The target is a STAS-like domain-containing protein from Weissella.

Target sequence: MKEQVIKLFEILGKEKGLDQHDGEIIHEIIATNIKNQTKSIVDFSGLSVIPSFFINHAIGQLYSEYSSNTLNDYVSFDVDTLTPTQIKQIKIAMSIARTQLSSEELDADER

Starting nanobody, numbered sequentially along the chain: QVQLVESGGGSVQAGGSLRLSCAASGYTSSLKIMGWFRQAPGKEREGVAALSTGDGSTYYADSVKGRFTVSLDNAKNTVYLQMNSLKPEDTALYYCAANPKDIFLYGNSRFYDYWGQGTQVTVSA

A model of the two together, with the target as the first chain:
Amino acid sequence: MKEQVIKLFEILGKEKGLDQHDGEIIHEIIATNIKNQTKSIVDFSGLSVIPSFFINHAIGQLYSEYSSNTLNDYVSFDVDTLTPTQIKQIKIAMSIARTQLSSEELDADER
Amino acid sequence: QVQLVESGGGSVQAGGSLRLSCAASGYTSSLKIMGWFRQAPGKEREGVAALSTGDGSTYYADSVKGRFTVSLDNAKNTVYLQMNSLKPEDTALYYCAANPKDIFLYGNSRFYDYWGQGTQVTVSA
Repeated sequence: MKEQVIKLFEILGKEKGLDQHDGEIIHEIIATNIKNQTKSIVDFSGLSVIPSFFINHAIGQLYSEYSSNTLNDYVSFDVDTLTPTQIKQIKIAMSIARTQLSSEELDADER
Repeated sequence: QVQLVESGGGSVQAGGSLRLSCAASGYTSSLKIMGWFRQAPGKEREGVAALSTGDGSTYYADSVKGRFTVSLDNAKNTVYLQMNSLKPEDTALYYCAANPKDIFLYGNSRFYDYWGQGTQVTVSA
């Protein structure tokens, strides 16, 4: 399987102040890689602040298009580029996004 | 508090099979993902197989797809790893792990909160 390292700092040119648009840029790169059967390995080196809304738009919103099975196959993190505190914060942000999108899917399906 | 206890490890010749078990006890209703990791001497711990306790979504490392099967007995809070067509490169210490958050990245060890002590699997040529 092809793999691509997604170096967030190199792509976005920022160590902090990441916003929703930055998240959407990263989301589109990852989604394109999934369509091309390329695994994305997200590298967080060089970032000082990783806001939850950035993670939600870059990563969490992938649940709107892809199953957990697909995401497990095509998206991973270079966890050596994250602190334990950042890992905890990312888990919380992704869990919230997962819950919100599951609720929306259930509402749509019940009609 | 959650405790995870592995069993079923041992020695087998290449081509053989083993079944690992991991019994969870304590506050097990909080667990959303359960899975298996392995670590060979001098190597980093790597994800092997995992599943969601809710919807049954699974993860398998490429190296084990088609040979290993992860499953769950909800009534016993026990996750299994059926290992078929074993190879010498499968030799490792196998760990059970659990995560109280239901997120993808089932193969990433740093995202799991609870860990067992490990059970040794040795596959001889």

All structures and effects on binding described here come from computational predictions of the complex, and none has been measured.

The first variant, Y59K in the binder's CDR2, is predicted to impair binding severely. The tyrosine rests against N72 on a target helix, and with lysine the complex cannot be modelled reliably. A flexible, charged chain is probably a poor substitute for a flat ring here.

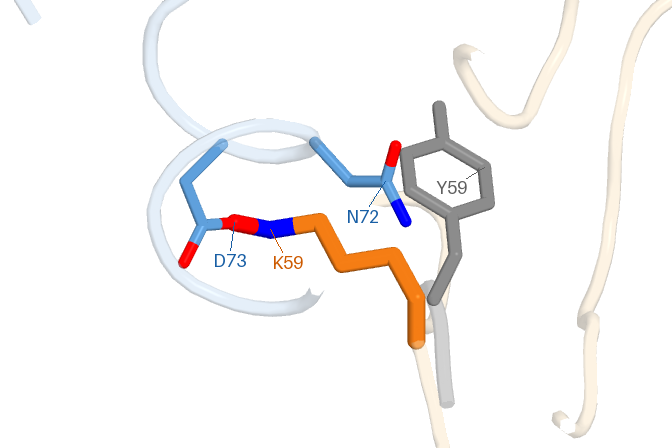
Y59K beside target N72 and D73, with the old side chain in gray, the new one in orange and target residues in blue. The close-ups each come from a single predicted structure, whose polar contacts are dashed; a bond that most other predictions lack is treated as absent in the text.

N99L, in CDR3, is predicted to improve binding, and it becomes the baseline. The asparagine donates or accepts a hydrogen bond at the target's helical K91, whereas leucine only grazes that residue. The contacts don't explain the gain, though leucine may support the loop's shape better.

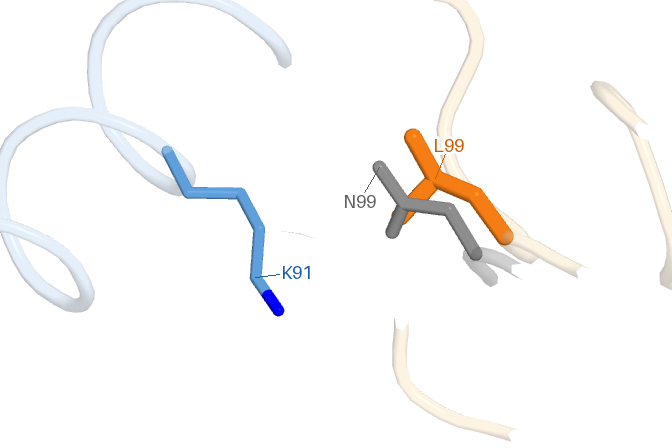
N99L with target K91.

With T58Y in CDR2, predicted binding is essentially unchanged, so the baseline stays. Threonine makes a main-chain hydrogen bond to target N69. Tyrosine keeps it, adds one to N72 and lies against N69, but these additions bring no clear benefit in this background.

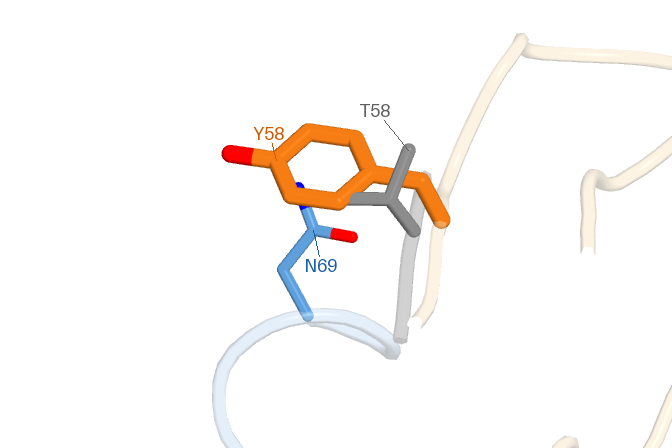
T58Y with target N69.

Y59F also leaves predicted binding about the same and is not kept. In this baseline the tyrosine only brushes target N72, and phenylalanine sits more fully against it. The hydroxyl appears dispensable as long as the ring remains.

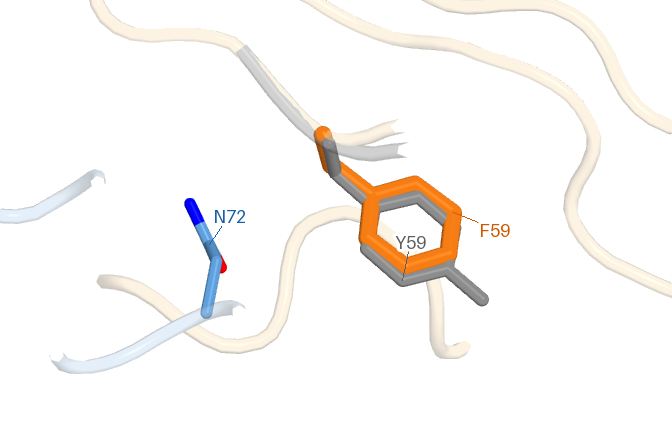
Y59F with target N72.

I103S, in CDR3, is predicted to impair binding greatly. Isoleucine lies across K91, M94 and S95 on a target helix, while the serine variant has no dependable docking arrangement. Serine is likely too small and polar to cover the methionine and the hydrocarbon stem of the lysine.

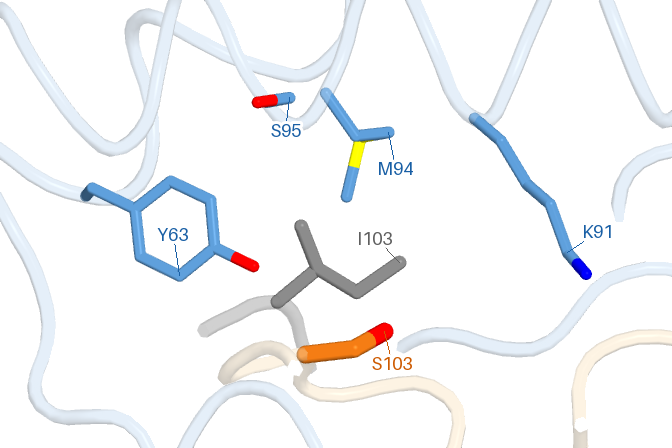
I103S among target Y63, K91, M94 and S95.

For F111Y, also in CDR3, the prediction is severely impaired binding. Phenylalanine nestles against target F77, I87 and K91, and its main chain hydrogen-bonds to K91. Tyrosine yields no trustworthy complex, which suggests that this largely nonpolar site lacks either room or a partner for a hydroxyl.

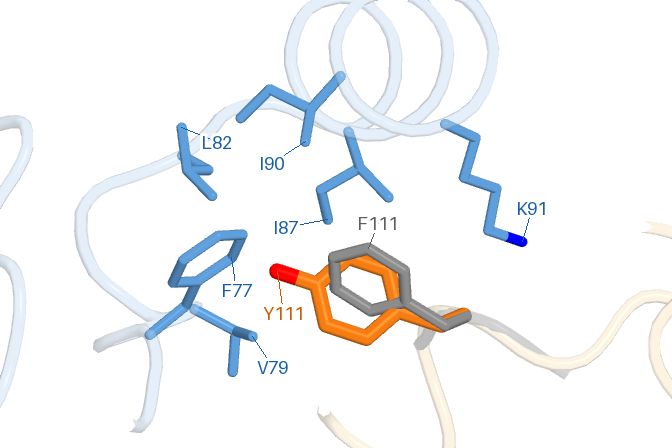
F111Y among target F77, V79, L82, I87, I90 and K91.

L99V is predicted to impair binding. Both side chains make only glancing contact with target K91, but with valine, binder I103 comes away from K91 and binder L105 loses its main-chain hydrogen bond to target N72. Being hydrophobic is apparently not enough at 99, and the shorter, beta-branched side chain may hold CDR3 differently.

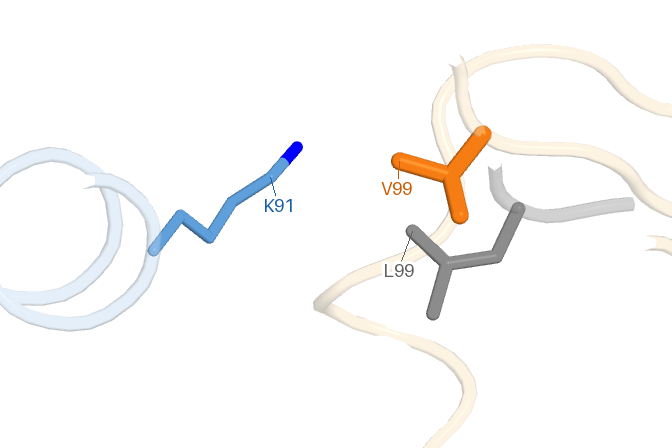
L99V with target K91.

L105G, in CDR3, is predicted to improve binding and joins N99L in the baseline. Glycine gives up leucine's contacts with target S76, F77 and M94 but keeps the main-chain hydrogen bond to N72. Binder F104 now reaches target F77, and binder F111 reaches M94, so removing the leucine may let both rings settle in. The gain comes despite binder framework residue E44 approaching the like-charged target D80.

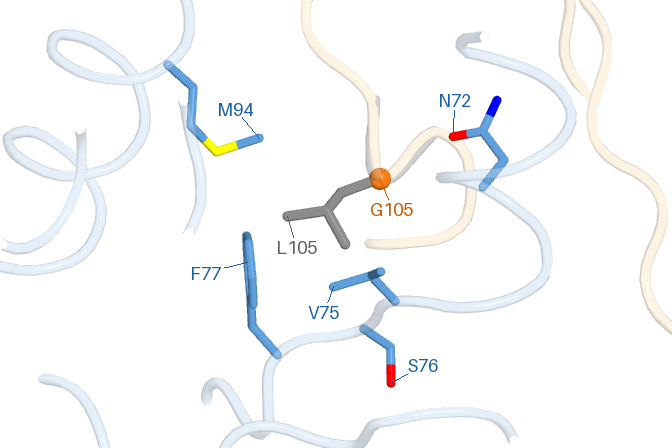
L105G among target N72, V75, S76, F77 and M94.

Next door, Y106R is predicted to impair binding sharply. Tyrosine leans on target N72 and hydrogen-bonds to it through the main chain. Arginine still touches N72 and hydrogen-bonds to it, but the main-chain bonds from both 106 and binder G105 disappear. Binder F104 gains contact with N72, and binder N108 and F111 with target V79, without making up the loss. The tyrosine may keep this stretch of backbone aligned.

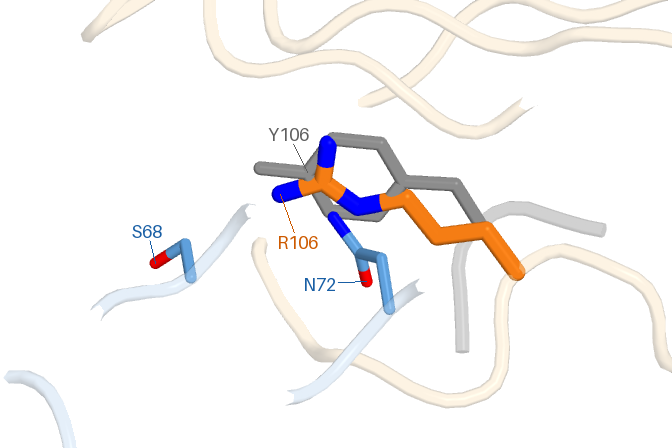
Y106R with target S68 and N72.

T58Y, tried on the baseline that now contains G105, is predicted to improve binding and is carried forward. As before, tyrosine retains the main-chain bond to target N69, adds one to N72 and rests on N69. Binder R110 loses its hydrogen bond to the backbone of target V79. Only L105G separates the two backgrounds, so the benefit seems to depend on it, although the local contacts don't show why.

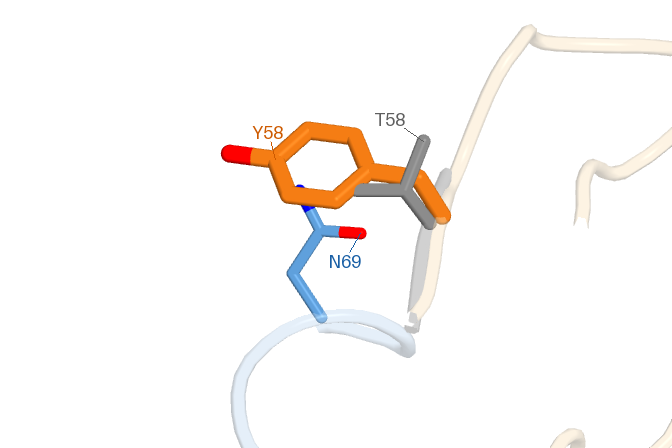
T58Y in the G105 background, with target N69.

With Y59N, binding is predicted to be impaired. Asparagine still meets target N72, as tyrosine does, but binder Y58 loses its side-chain contact with N69 and its bond to N72, and binder F111 leaves target M94. Binder N108 picks up target V79 and binder R110 forms a salt bridge with D80. The ring at 59 may matter chiefly for positioning its neighbour.

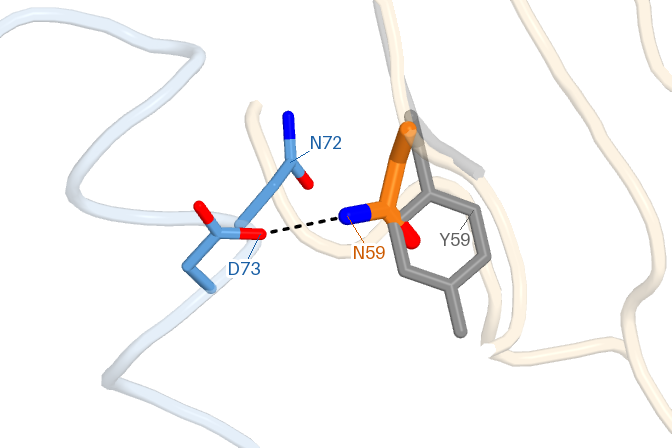
Y59N with target N72 and D73.

S57K, in CDR2, is predicted to impair binding greatly. Serine skims target S68 and N69, whereas lysine presses on N69. Binder Y58 loses its hold on N69, and the salt bridge from binder D55 to target R98 breaks. New contacts from binder F104, N108 and R110, to target N72, V79 and D80 respectively, do not compensate. The long, charged side chain probably displaces CDR2.

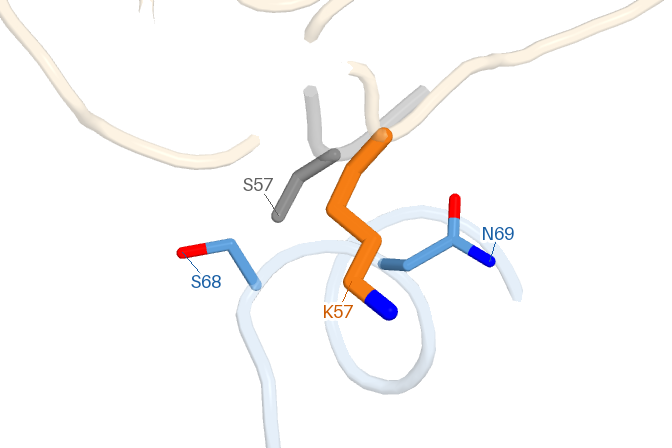
S57K with target S68 and N69.

A large impairment of binding is predicted for F104I in CDR3. Phenylalanine fills a hydrophobic pocket formed by the target's helical I59, Y63, L71 and M94 and its strand residues V75 and F77. Isoleucine keeps most of these contacts and the main-chain bond to Y63, but no longer reaches target I59. Binder R110 regains its bond to the V79 backbone, while binder Y59 comes off target N72 and binder Y106 loses its main-chain bond there. The pocket seems to need the ring's length and flatness.

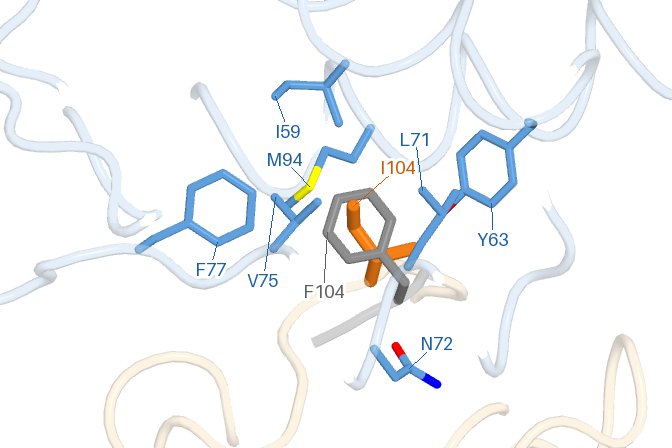
F104I among target I59, Y63, L71, N72, V75, F77 and M94.

F111E is predicted to impair binding severely. In the baseline, phenylalanine contacts target F77, I87, K91 and M94, and with glutamate no convincing bound position emerges. Even with K91 nearby, placing a carboxylate among these nonpolar groups is probably too costly.

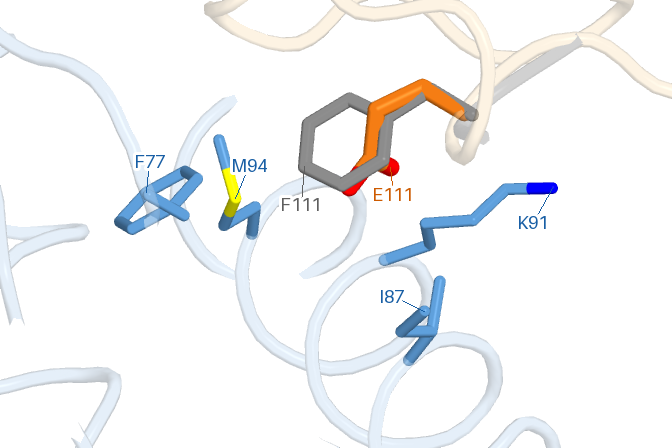
F111E laid onto the earlier design's pose, with target F77, I87, K91 and M94.

For I103D, the modelled result is again greatly impaired binding. The isoleucine's fit against target K91, M94 and S95 gives way to a complex too uncertain to interpret. Together with serine, this suggests that the position needs nonpolar bulk, however attractive the nearby positive charges might look.

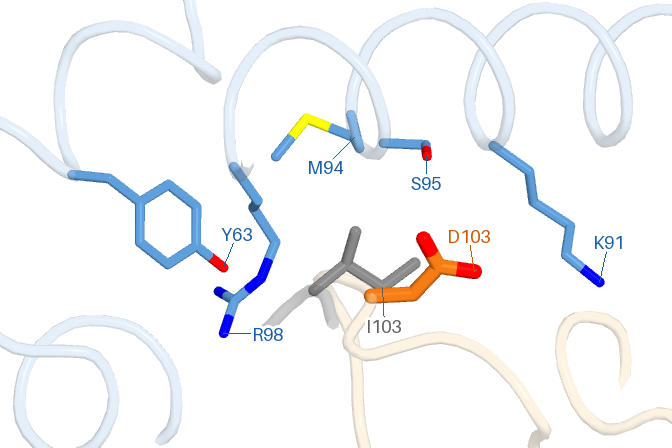
I103D among target Y63, K91, M94, S95 and R98.

Y59M is predicted to impair binding. Unlike tyrosine on N72, methionine finds no consistent partner on the target. Binder Y58 stops resting on N69, and both it and binder Y106 lose their main-chain bonds to N72. Binder D55, K101 and D102 gain contacts with target S68, I92 and R98 respectively, hinting at a shifted fit. Of the replacements at 59, only the aromatic one holds its ground.

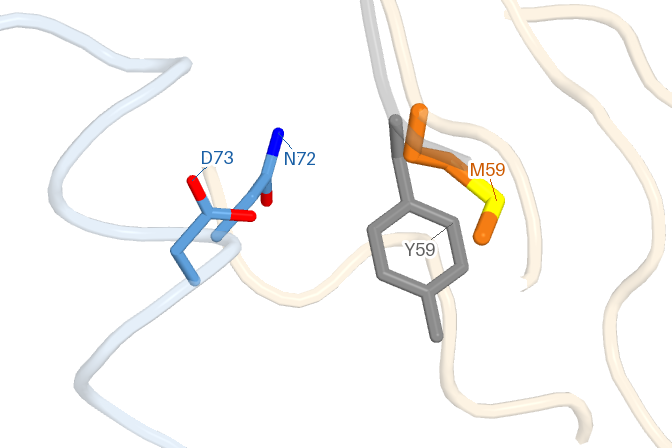
Y59M with target N72 and D73.

F111S is predicted to impair binding drastically. Serine cannot span target F77, I87, K91 and M94 as phenylalanine does, and the model settles on no reliable complex. With tyrosine and glutamate faring similarly, the site appears to need a side chain that is both large and wholly nonpolar.

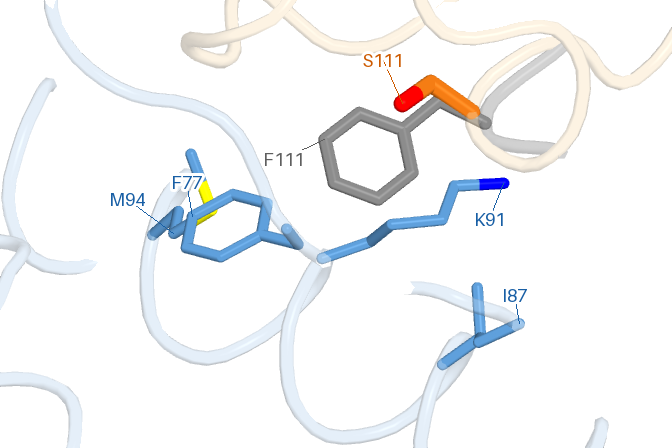
F111S laid onto the earlier design's pose, with target F77, I87, K91 and M94.

The best design combines T58Y, N99L and L105G. It is predicted to bind far better than the starting nanobody, and its interface is modelled with confidence.

Final sequence: QVQLVESGGGSVQAGGSLRLSCAASGYTSSLKIMGWFRQAPGKEREGVAALSTGDGSYYYADSVKGRFTVSLDNAKNTVYLQMNSLKPEDTALYYCAALPKDIFGYGNSRFYDYWGQGTQVTVSA

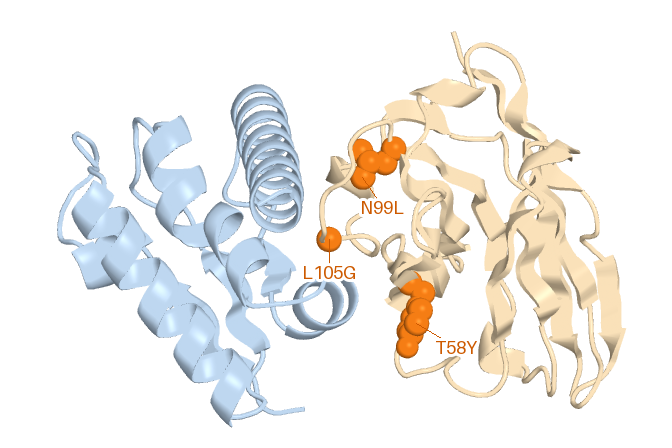
The final complex, with the target in pale blue, the binder in pale orange and the side chains that differ from the start as orange spheres.

For this target, the predictions favor a hydrophobic core supplied by CDR3. That means phenylalanine at binder 104 reaching into the pocket toward target I59, phenylalanine at 111 against target F77, I87, K91 and M94, and isoleucine at 103 along the K91 helix. Glycine at binder 105 appears to give the rings room, and leucine at 99 does better than asparagine or valine despite hardly meeting the target.

Around target N69 and N72, the predictions favor main-chain hydrogen bonds supported by aromatic side chains: tyrosine at binder 106, tyrosine at 58 once G105 is present, and tyrosine or phenylalanine at 59. Salt bridges from binder D55 and D102 to target R98, and from binder D113 to target K91, border the modelled interface, though none is tested directly. The changes to avoid are polar or charged groups at binder 103 and 111, even a single added hydroxyl at 111, loss of the ring at 59 or 104, and long, positively charged side chains at 57, 59 or 106.